The target was a DUF302 domain-containing protein.

Target sequence: MKRLMTAAAAALIAATPALADFEERRSTDDVATVMDRLEAAVNTAGATVFARVNHGAGAVSVDMELVDAELLVFGNPMLGTPALQDDIRAGLMLPLRVLVYADGEGSVITWETPEGMFDGLEIAAEAPYLERMNGALNNLTAAAAGE

Starting nanobody, numbered sequentially along the chain: EVQLLESGGGLVQAGDSLRLSCAASGRTFVLEAMGWFRQAPGKEREFVAAIDLFDGSTYYADSVKGRFTISRDNAKNTVYLQMNSLKPEDTAIYYCAALGLFGSRDRYYPGSYNYWGQGTQVTVSS

Predicted starting complex, target first:
């Protein structure tokens, strides 16, 4: 009996909603170069860099292999405070975070959408700070990509 | 640094149309919105129109709604103000303004805007 083994397609579709919460851009430049541009763009835009975490260096410190990967943690209270006022648990997801990692010939810049980041919180889908966060992430990651 | 350069002002007759342009240059990734304000002699600078650069949402003063259209050329960091059915009371210096990513969100308030052009004169004669 041939069964409609679209289970593989259904399994892929079931995973896709979680992947739809992640955005990405690609750059032909290496991780350090893209991260330097991202950090500079954040500073120029008037936000604060709270941390630049080098996951690759972390792996080396324990004699493990990892592709180059760095995380930038940054924010501005004008943008983040309204989310915290609506649900203080948004503080688990803020400040904003962008990851850059090596992939083949260059780098991938990736981040969580604000909608996905706050899923399950008391955050209205139409909250105006979601649009602002999306716009900031899109502009800053484009600058990081060299666009 | 962001620089805004207006163009397209001039002298026209009531009922005519005019199109203003504003080109943004420099570190334009810091911009969230662009818009237009105007100032007639002896009056305060007043809001005309704005456009959000991320999603294209537009905002208009009641006095220009239905006559003016703001738009954006994504390829050039340029915004336009199409001004139709011009009236003598539209006579003013028109200023391009831009709002930064992390500033105030009140698009109607001139104090929210971080960057300003030098202005272009629009004169509508009867």
């Amino acid at each position: 009996m041939k069964r409609l083994m679209t289970a593989a397609a259904a399994a892929l579709i079931a995973a896709t909603p979680a992947l739809a919460d992640f955005e990405e851009r690609r750059s032909t430049d290496d991780v350090a170069t893209v991260m330097d541009r991202l950090e500079a763009a954040v500073n120029t835009a008037g936000a604060t860099v709270f941390a630049r975490v080098n996951h690759g260096a972390g792996a080396v410190s324990v004699d493990m292999e990892l592709v180059d990967a760095e995380l930038l943690v940054f924010g501005n209270p004008m943008l983040g405070t309204p989310a915290l006022q609506d649900d203080i648990r948004a503080g688990l997801m803020l400040p904003l975070r962008v990851l850059v990692y090596a992939d083949g010939e260059g780098s991938v810049i990736t981040w969580e959408t604000p909608e996905g980041m706050f899923d399950g919180l008391e955050i209205a889908a139409e909250a105006p700070y979601l649009e602002r966060m999306n716009g900031a992430l899109n502009n800053l990651t484009a600058a990081a990509a060299g666009e | 640094e962001v620089q805004l350069l207006e163009s397209g002002g001039g002298l026209v007759q009531a009922g005519d149309s005019l199109r203003l342009s504003c080109a943004a240059s420099g570190r334009t990734f810091v911009l969230e919105a662009m818009g237009w304000f105007r100032q007639a002699p002896g009056k305060e600078r007043e809001f005309v129109a704005a456009i959000d650069l991320f999603d294209g949402s537009t905002y208009y003063a009641d006095s220009v709604k239905g006559r003016f259209t703001i738009s954006r050329d994504n390829a050039k960091n340029t915004v336009y103000l199409q001004m139709n059915s011009l009236k003598p009371e539209d006579t003013a210096i028109y200023y391009c303004a831009a709002l930064g990513l992390f500033g105030s969100r009140d698009r109607y308030y001139p104090g929210s805007y971080n960057y300003w052009g030098q202005g272009t004169q629009v004169t509508v004669s009867s």

All structures were predicted, and each effect on binding was judged from the modelled interface, not measured.

Round 1 put asparagine in place of Asp55, in the nanobody's CDR2, and predicted binding was stronger. The aspartate had rested against the target's Glu131, bringing negative charges together. Asparagine, similar in size but neutral, kept the contact and formed a hydrogen bond to the glutamate, probably turning a repulsion into an attraction. This design became the incumbent, the best so far and the base for further substitutions.

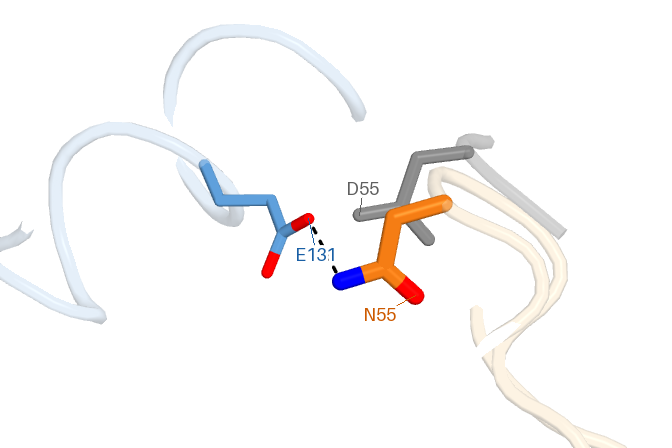
Asparagine in place of Asp55 beside the target's Glu131, with the old side chain gray, the new one orange and target residues blue. Throughout, dashed lines are the polar contacts of just the one model drawn; the text goes by what most predictions agree on, which may be fewer bonds.

With serine in place of Arg105 in CDR3, round 2 ranked better. The arginine had lain against the target's Arg132, and serine touched the same residue without a competing positive charge, a likely source of the gain. The nanobody's Glu32 and Phe54 also gained packing, although Asn55 lost its hydrogen bond. The serine was kept.

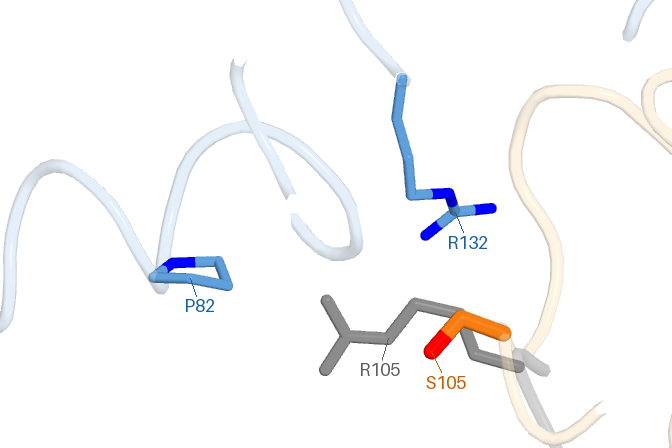
Serine in place of Arg105, with the target's Pro82 and Arg132.

Round 3 combined tyrosine in place of Phe54, serine in place of Asn55 and tyrosine in place of Leu99, and predicted binding was improved. In CDR2, Tyr54 covered the target's Asn134, Gly135 and Asn138 as phenylalanine had. Ser55 packed against and hydrogen-bonded to the target's Glu131, which Asn55 had by then only grazed. Position 99 in CDR3 made no lasting contact before or after. The restored hydrogen bond may have helped, but no substitution was tested alone. All three were carried forward.

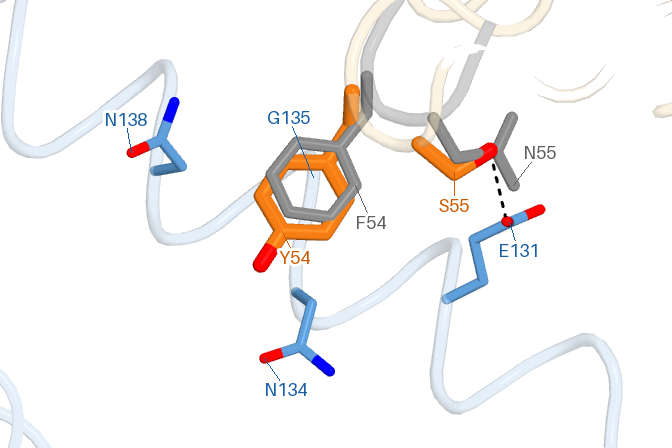
Tyrosine in place of Phe54 and serine in place of Asn55, with the target's Glu131, Asn134, Gly135 and Asn138.

In round 4, tryptophan in place of Val30 in CDR1 was predicted to be severely damaging. Valine had sat against the target's Thr44 and Ala45, whereas the variant could not be placed reliably on the target. The bulky indole probably lacked room against this helix, and the incumbent kept its valine.

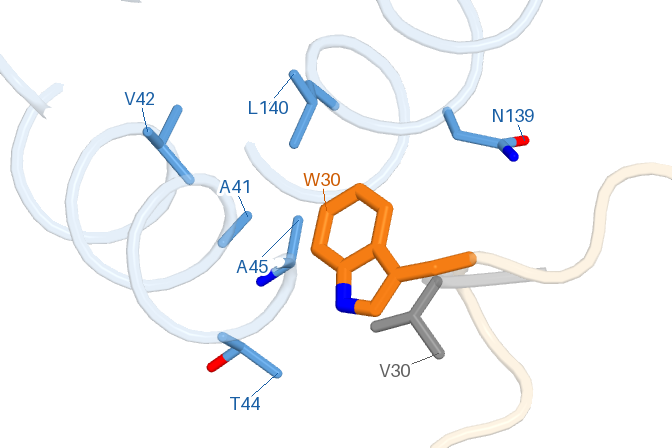
Tryptophan in place of Val30, among target residues including Thr44, Ala45 and Leu140.

Round 5 introduced asparagine in place of Arg27 in CDR1 and glutamine in place of Asp52 in CDR2, and the predicted effect was positive. Asn27 still touched the target's Thr44 but lacked the arginine's hydrogen bond. Gln52 packed against the target's Glu131, near which the aspartate had held a like charge. Relief of that repulsion would echo round 1, though the two effects were not separated. This became the incumbent.

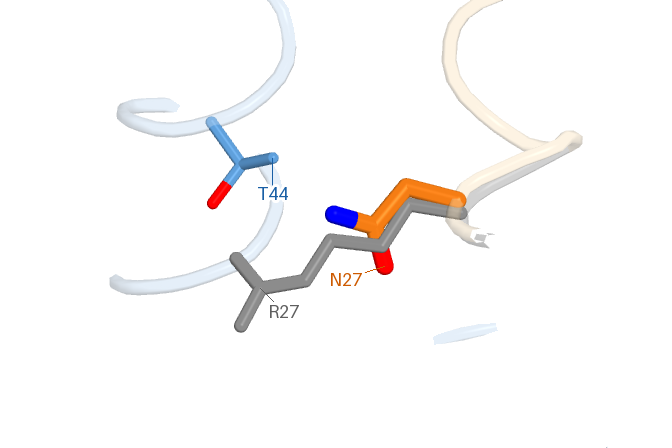
Asparagine in place of Arg27, next to the target's Thr44.

Leucine in place of Phe29 in CDR1 made predicted binding weaker in round 6. The phenyl ring had bridged the target's Ala41 and Thr44 on one helix and Leu140 and Ala143 on another. Leucine kept the backbone hydrogen bond to the target's Asn139 but packed only against that residue and Ala143, apparently too small to span the gap. It was not adopted.

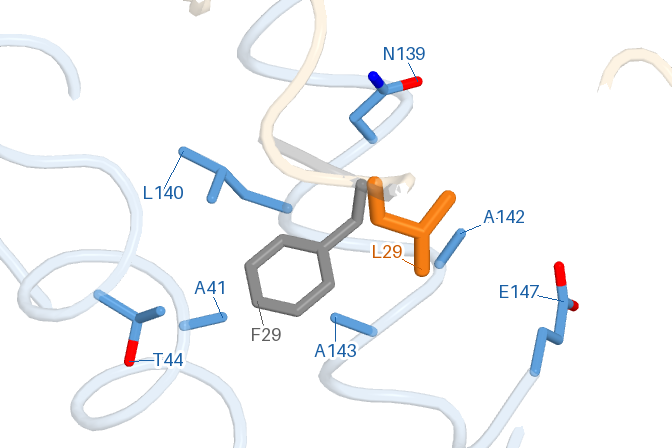
Leucine in place of Phe29, with target residues including Ala41, Thr44, Asn139, Leu140 and Ala143.

Round 7 put arginine in place of Asn27, aspartate in place of Gln52 and phenylalanine in place of Tyr54, and this return to starting residues ranked worse. Positions 27 and 54 touched the same target residues as before, while Asp52 again brought a negative charge near the target's Glu131. That repulsion was a plausible cause, though not an isolated one. The incumbent stood.

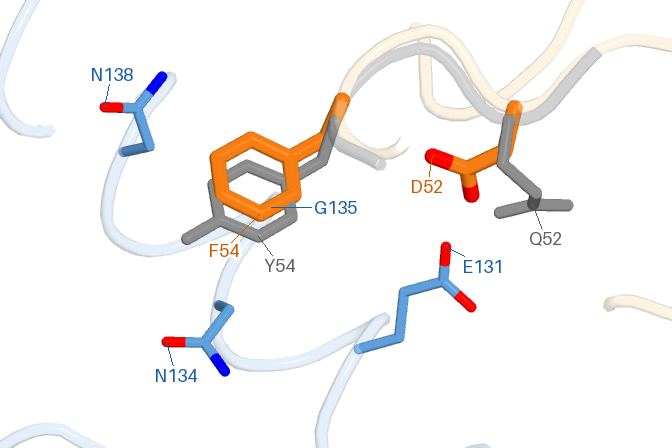
Phenylalanine in place of Tyr54 and aspartate in place of Gln52, with the target's Glu131, Asn134, Gly135 and Asn138.

When round 8 tried tryptophan in place of Leu101 in CDR3, predicted binding was reduced. Leucine had packed against the target's Ala136 and Leu140. Tryptophan spread over Arg132, Gly135, Ala136 and Asn139 but left Leu140, and the nanobody's Leu31 lost its backbone hydrogen bond to Asn139. New hydrogen bonds elsewhere seemingly did not make up for the altered fit, so leucine stayed.

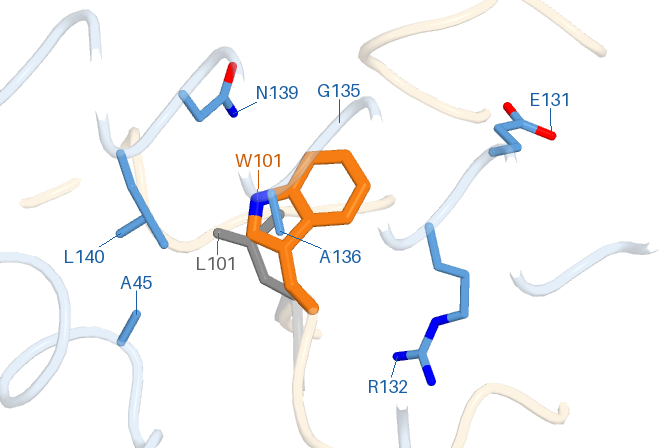
Tryptophan in place of Leu101, with target residues including Arg132, Gly135, Ala136, Asn139 and Leu140.

Round 9, with phenylalanine in place of Ser55, ranked far worse. The ring touched the target's Glu131 and Asn134 but could not replace serine's hydrogen bond to the glutamate. Setting a large nonpolar group against a carboxylate was probably costly, and serine was retained.

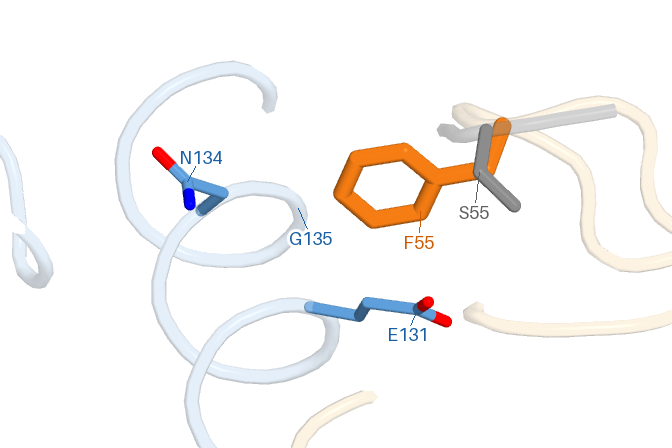
Phenylalanine in place of Ser55, beside the target's Glu131, Asn134 and Gly135.

Proline in place of Ser57 and leucine in place of Phe102 had a strongly negative predicted effect in round 10. Ser57 in CDR2 had only brushed the target's Glu131, while Phe102 in CDR3 had nestled among the target's Ala45, Ala47, Asn76, Leu79, Ala136 and Leu140. No dependable arrangement emerged for the variant. Leucine may have underfilled that largely nonpolar pocket, or proline may have distorted CDR2. Neither was kept.

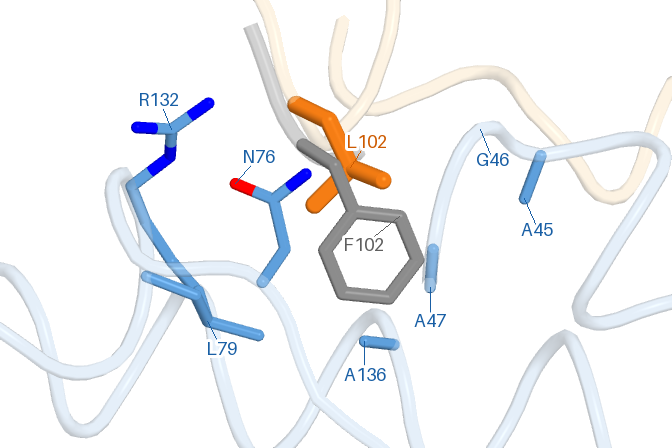
Leucine in place of Phe102, with target residues including Ala45, Ala47, Asn76, Leu79 and Ala136.

Round 11 brought tryptophan in place of Phe29, tyrosine in place of Leu31 and leucine in place of Tyr54, and predicted binding was much weaker. Both CDR1 positions kept their backbone hydrogen bonds to the target's Asn139. However, Trp29 no longer reached the target's Leu140, Leu54 missed its Gly135, and the nanobody's Ser55 and Ser105 lost packing. The penalty could not be assigned to any one substitution, and the set was dropped.

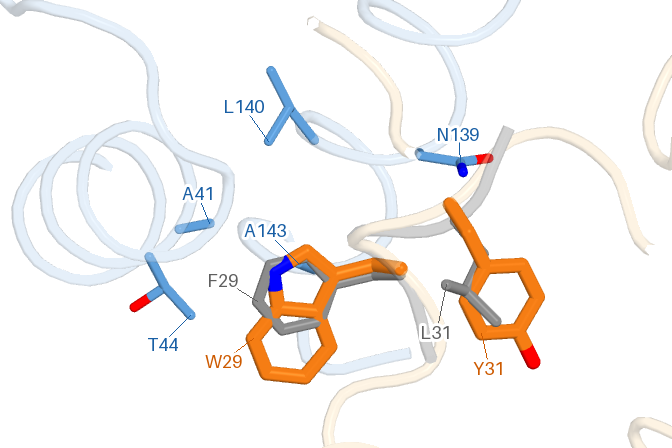
Tryptophan in place of Phe29 and tyrosine in place of Leu31, with the target's Ala41, Thr44, Asn139, Leu140 and Ala143.

In round 12, isoleucine in place of Val30 and proline in place of Gly103 sharply reduced predicted binding. Ile30 kept valine's contacts. In CDR3, Pro103 touched the target's Arg132 but lost glycine's backbone hydrogen bond to it, and neighboring Phe102 slipped off the target's Leu140. Proline lacks an amide hydrogen and restricts the backbone, making it the likelier cause, although it was not tried alone. The incumbent remained.

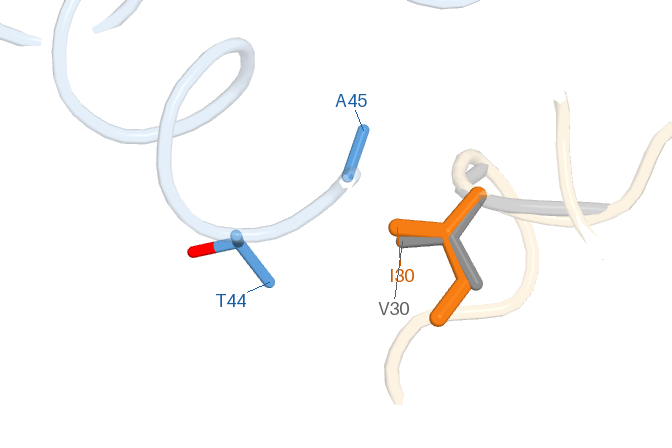
Isoleucine in place of Val30, against the target's Thr44 and Ala45.

Round 13 combined alanine in place of Phe29, histidine in place of Phe102 and tyrosine in place of Gly103, and it ranked far worse. The modelled complex was too uncertain for new contacts to be read. Removing the bridging ring, putting a polar ring in the pocket and crowding the glycine position could each have contributed. None was carried forward.

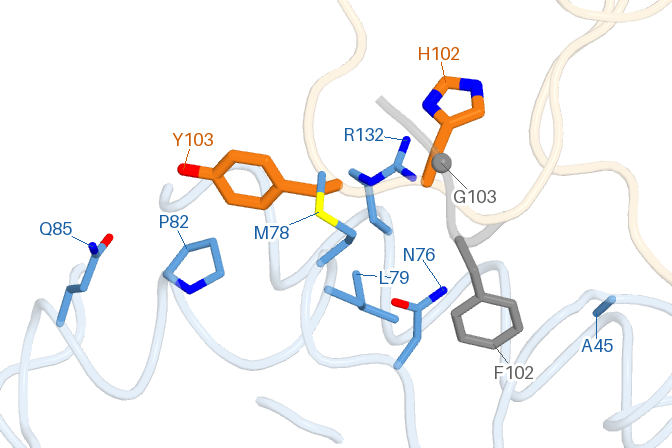
Histidine in place of Phe102 and tyrosine in place of Gly103, with target residues including Ala45, Asn76, Leu79 and Arg132.

Asparagine in place of Val30, leucine in place of Tyr54 and isoleucine in place of Phe102 were together predicted to be very damaging in round 14. The original residues had all packed against the target, but the variant had no convincing placement and was discarded. Added polarity at position 30 or the loss of either aromatic ring might have been responsible.

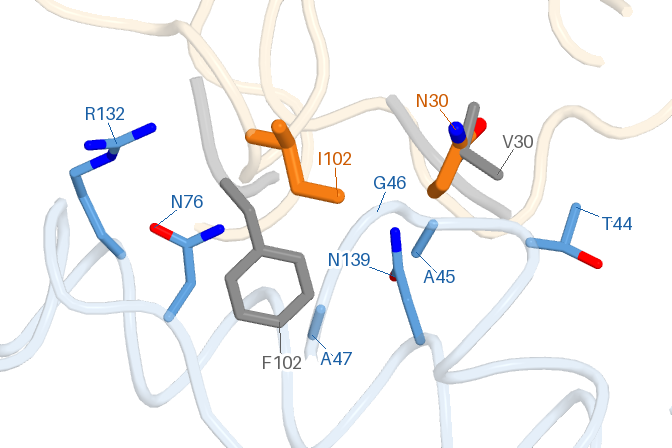
Isoleucine in place of Phe102 and asparagine in place of Val30, overlaid on the incumbent's pose near target residues including Thr44, Ala45 and Asn76.

Round 15 tested tyrosine in place of Phe102 alone, and predicted binding was far weaker. Only a hydroxyl was added, yet the nanobody could no longer be positioned with confidence. The pocket around the target's Ala45, Ala47 and Leu79 may have offered that group neither space nor a suitable hydrogen-bond partner. Phenylalanine stayed.

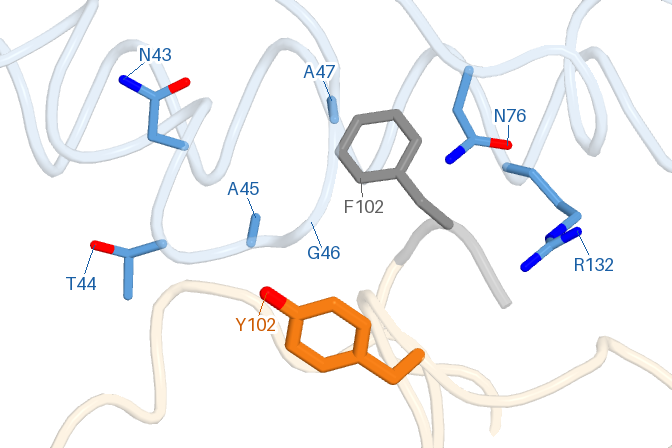
Tyrosine in place of Phe102, overlaid on the incumbent's pose near target residues including Ala45, Gly46, Ala47 and Asn76.

With isoleucine in place of Tyr108 in round 16, predicted binding was essentially unchanged. Neither side chain at this CDR3 position made persistent contact with the target, which probably explained the tolerance. The incumbent was not replaced.

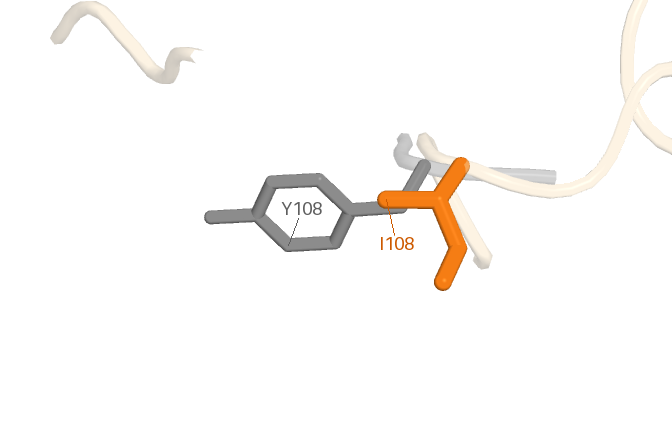
Isoleucine in place of Tyr108, with no target residue close enough to be drawn.

Round 17 put glutamate in place of Tyr54, and the predicted effect was strongly negative. Tyrosine had lain across the target's Asn134, Gly135 and Asn138, while the variant gave no trustworthy complex. Glutamate presumably gave up that flat packing surface and added a negative charge near the target's Glu131. Tyrosine was retained.

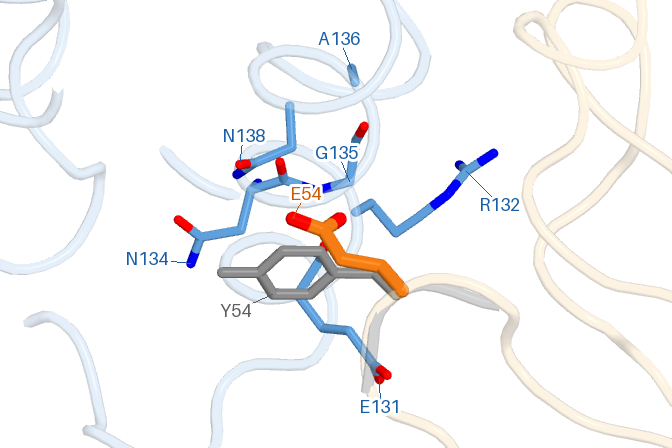
Glutamate in place of Tyr54, overlaid on the incumbent's pose near target residues including Glu131, Asn134, Gly135 and Asn138.

The best design overall was the incumbent from round 5, which ranked far better than the start and had a confidently predicted interface. Its new residues were Asn27, Gln52, Tyr54, Ser55, Tyr99 and Ser105.

Final sequence: EVQLLESGGGLVQAGDSLRLSCAASGNTFVLEAMGWFRQAPGKEREFVAAIQLYSGSTYYADSVKGRFTISRDNAKNTVYLQMNSLKPEDTAIYYCAAYGLFGSSDRYYPGSYNYWGQGTQVTVSS

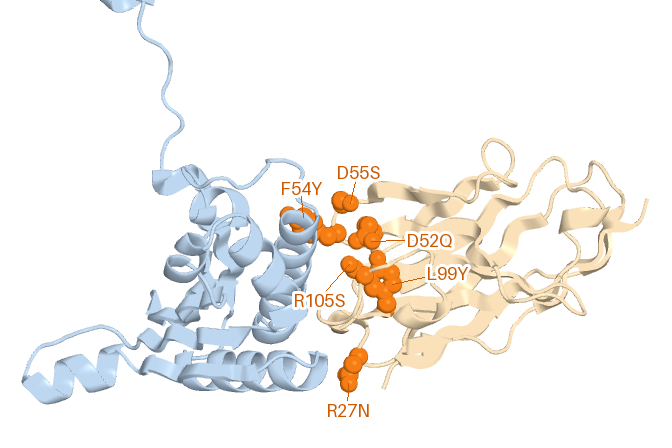
The whole final complex, with the target pale blue, the nanobody pale orange and side chains that differ from the start as orange spheres.

Against this target, the predictions favored a closely fitted nonpolar core on the binder: Phe29 bridging the helices, a compact Val30, Leu101 reaching the target's Leu140, and Phe102 filling the pocket. Backbone hydrogen bonds supported it, from positions 29 and 31 to the target's Asn139 and from Leu101 and Gly103 to its Arg132, which also formed a salt bridge with the binder's Glu32. Around the core, they favored an aromatic ring at 54 and neutral polar side chains at 52, 55 and 105, with a small hydrogen-bond donor at 55.

They disfavored acidic residues near the target's Glu131, arginine against its Arg132, tryptophan at binder positions 30 or 101, leucine at 29, phenylalanine at 55 and even an added hydroxyl at 102. Replacing the binder's Gly103 also looked risky, though it was tried only alongside other substitutions.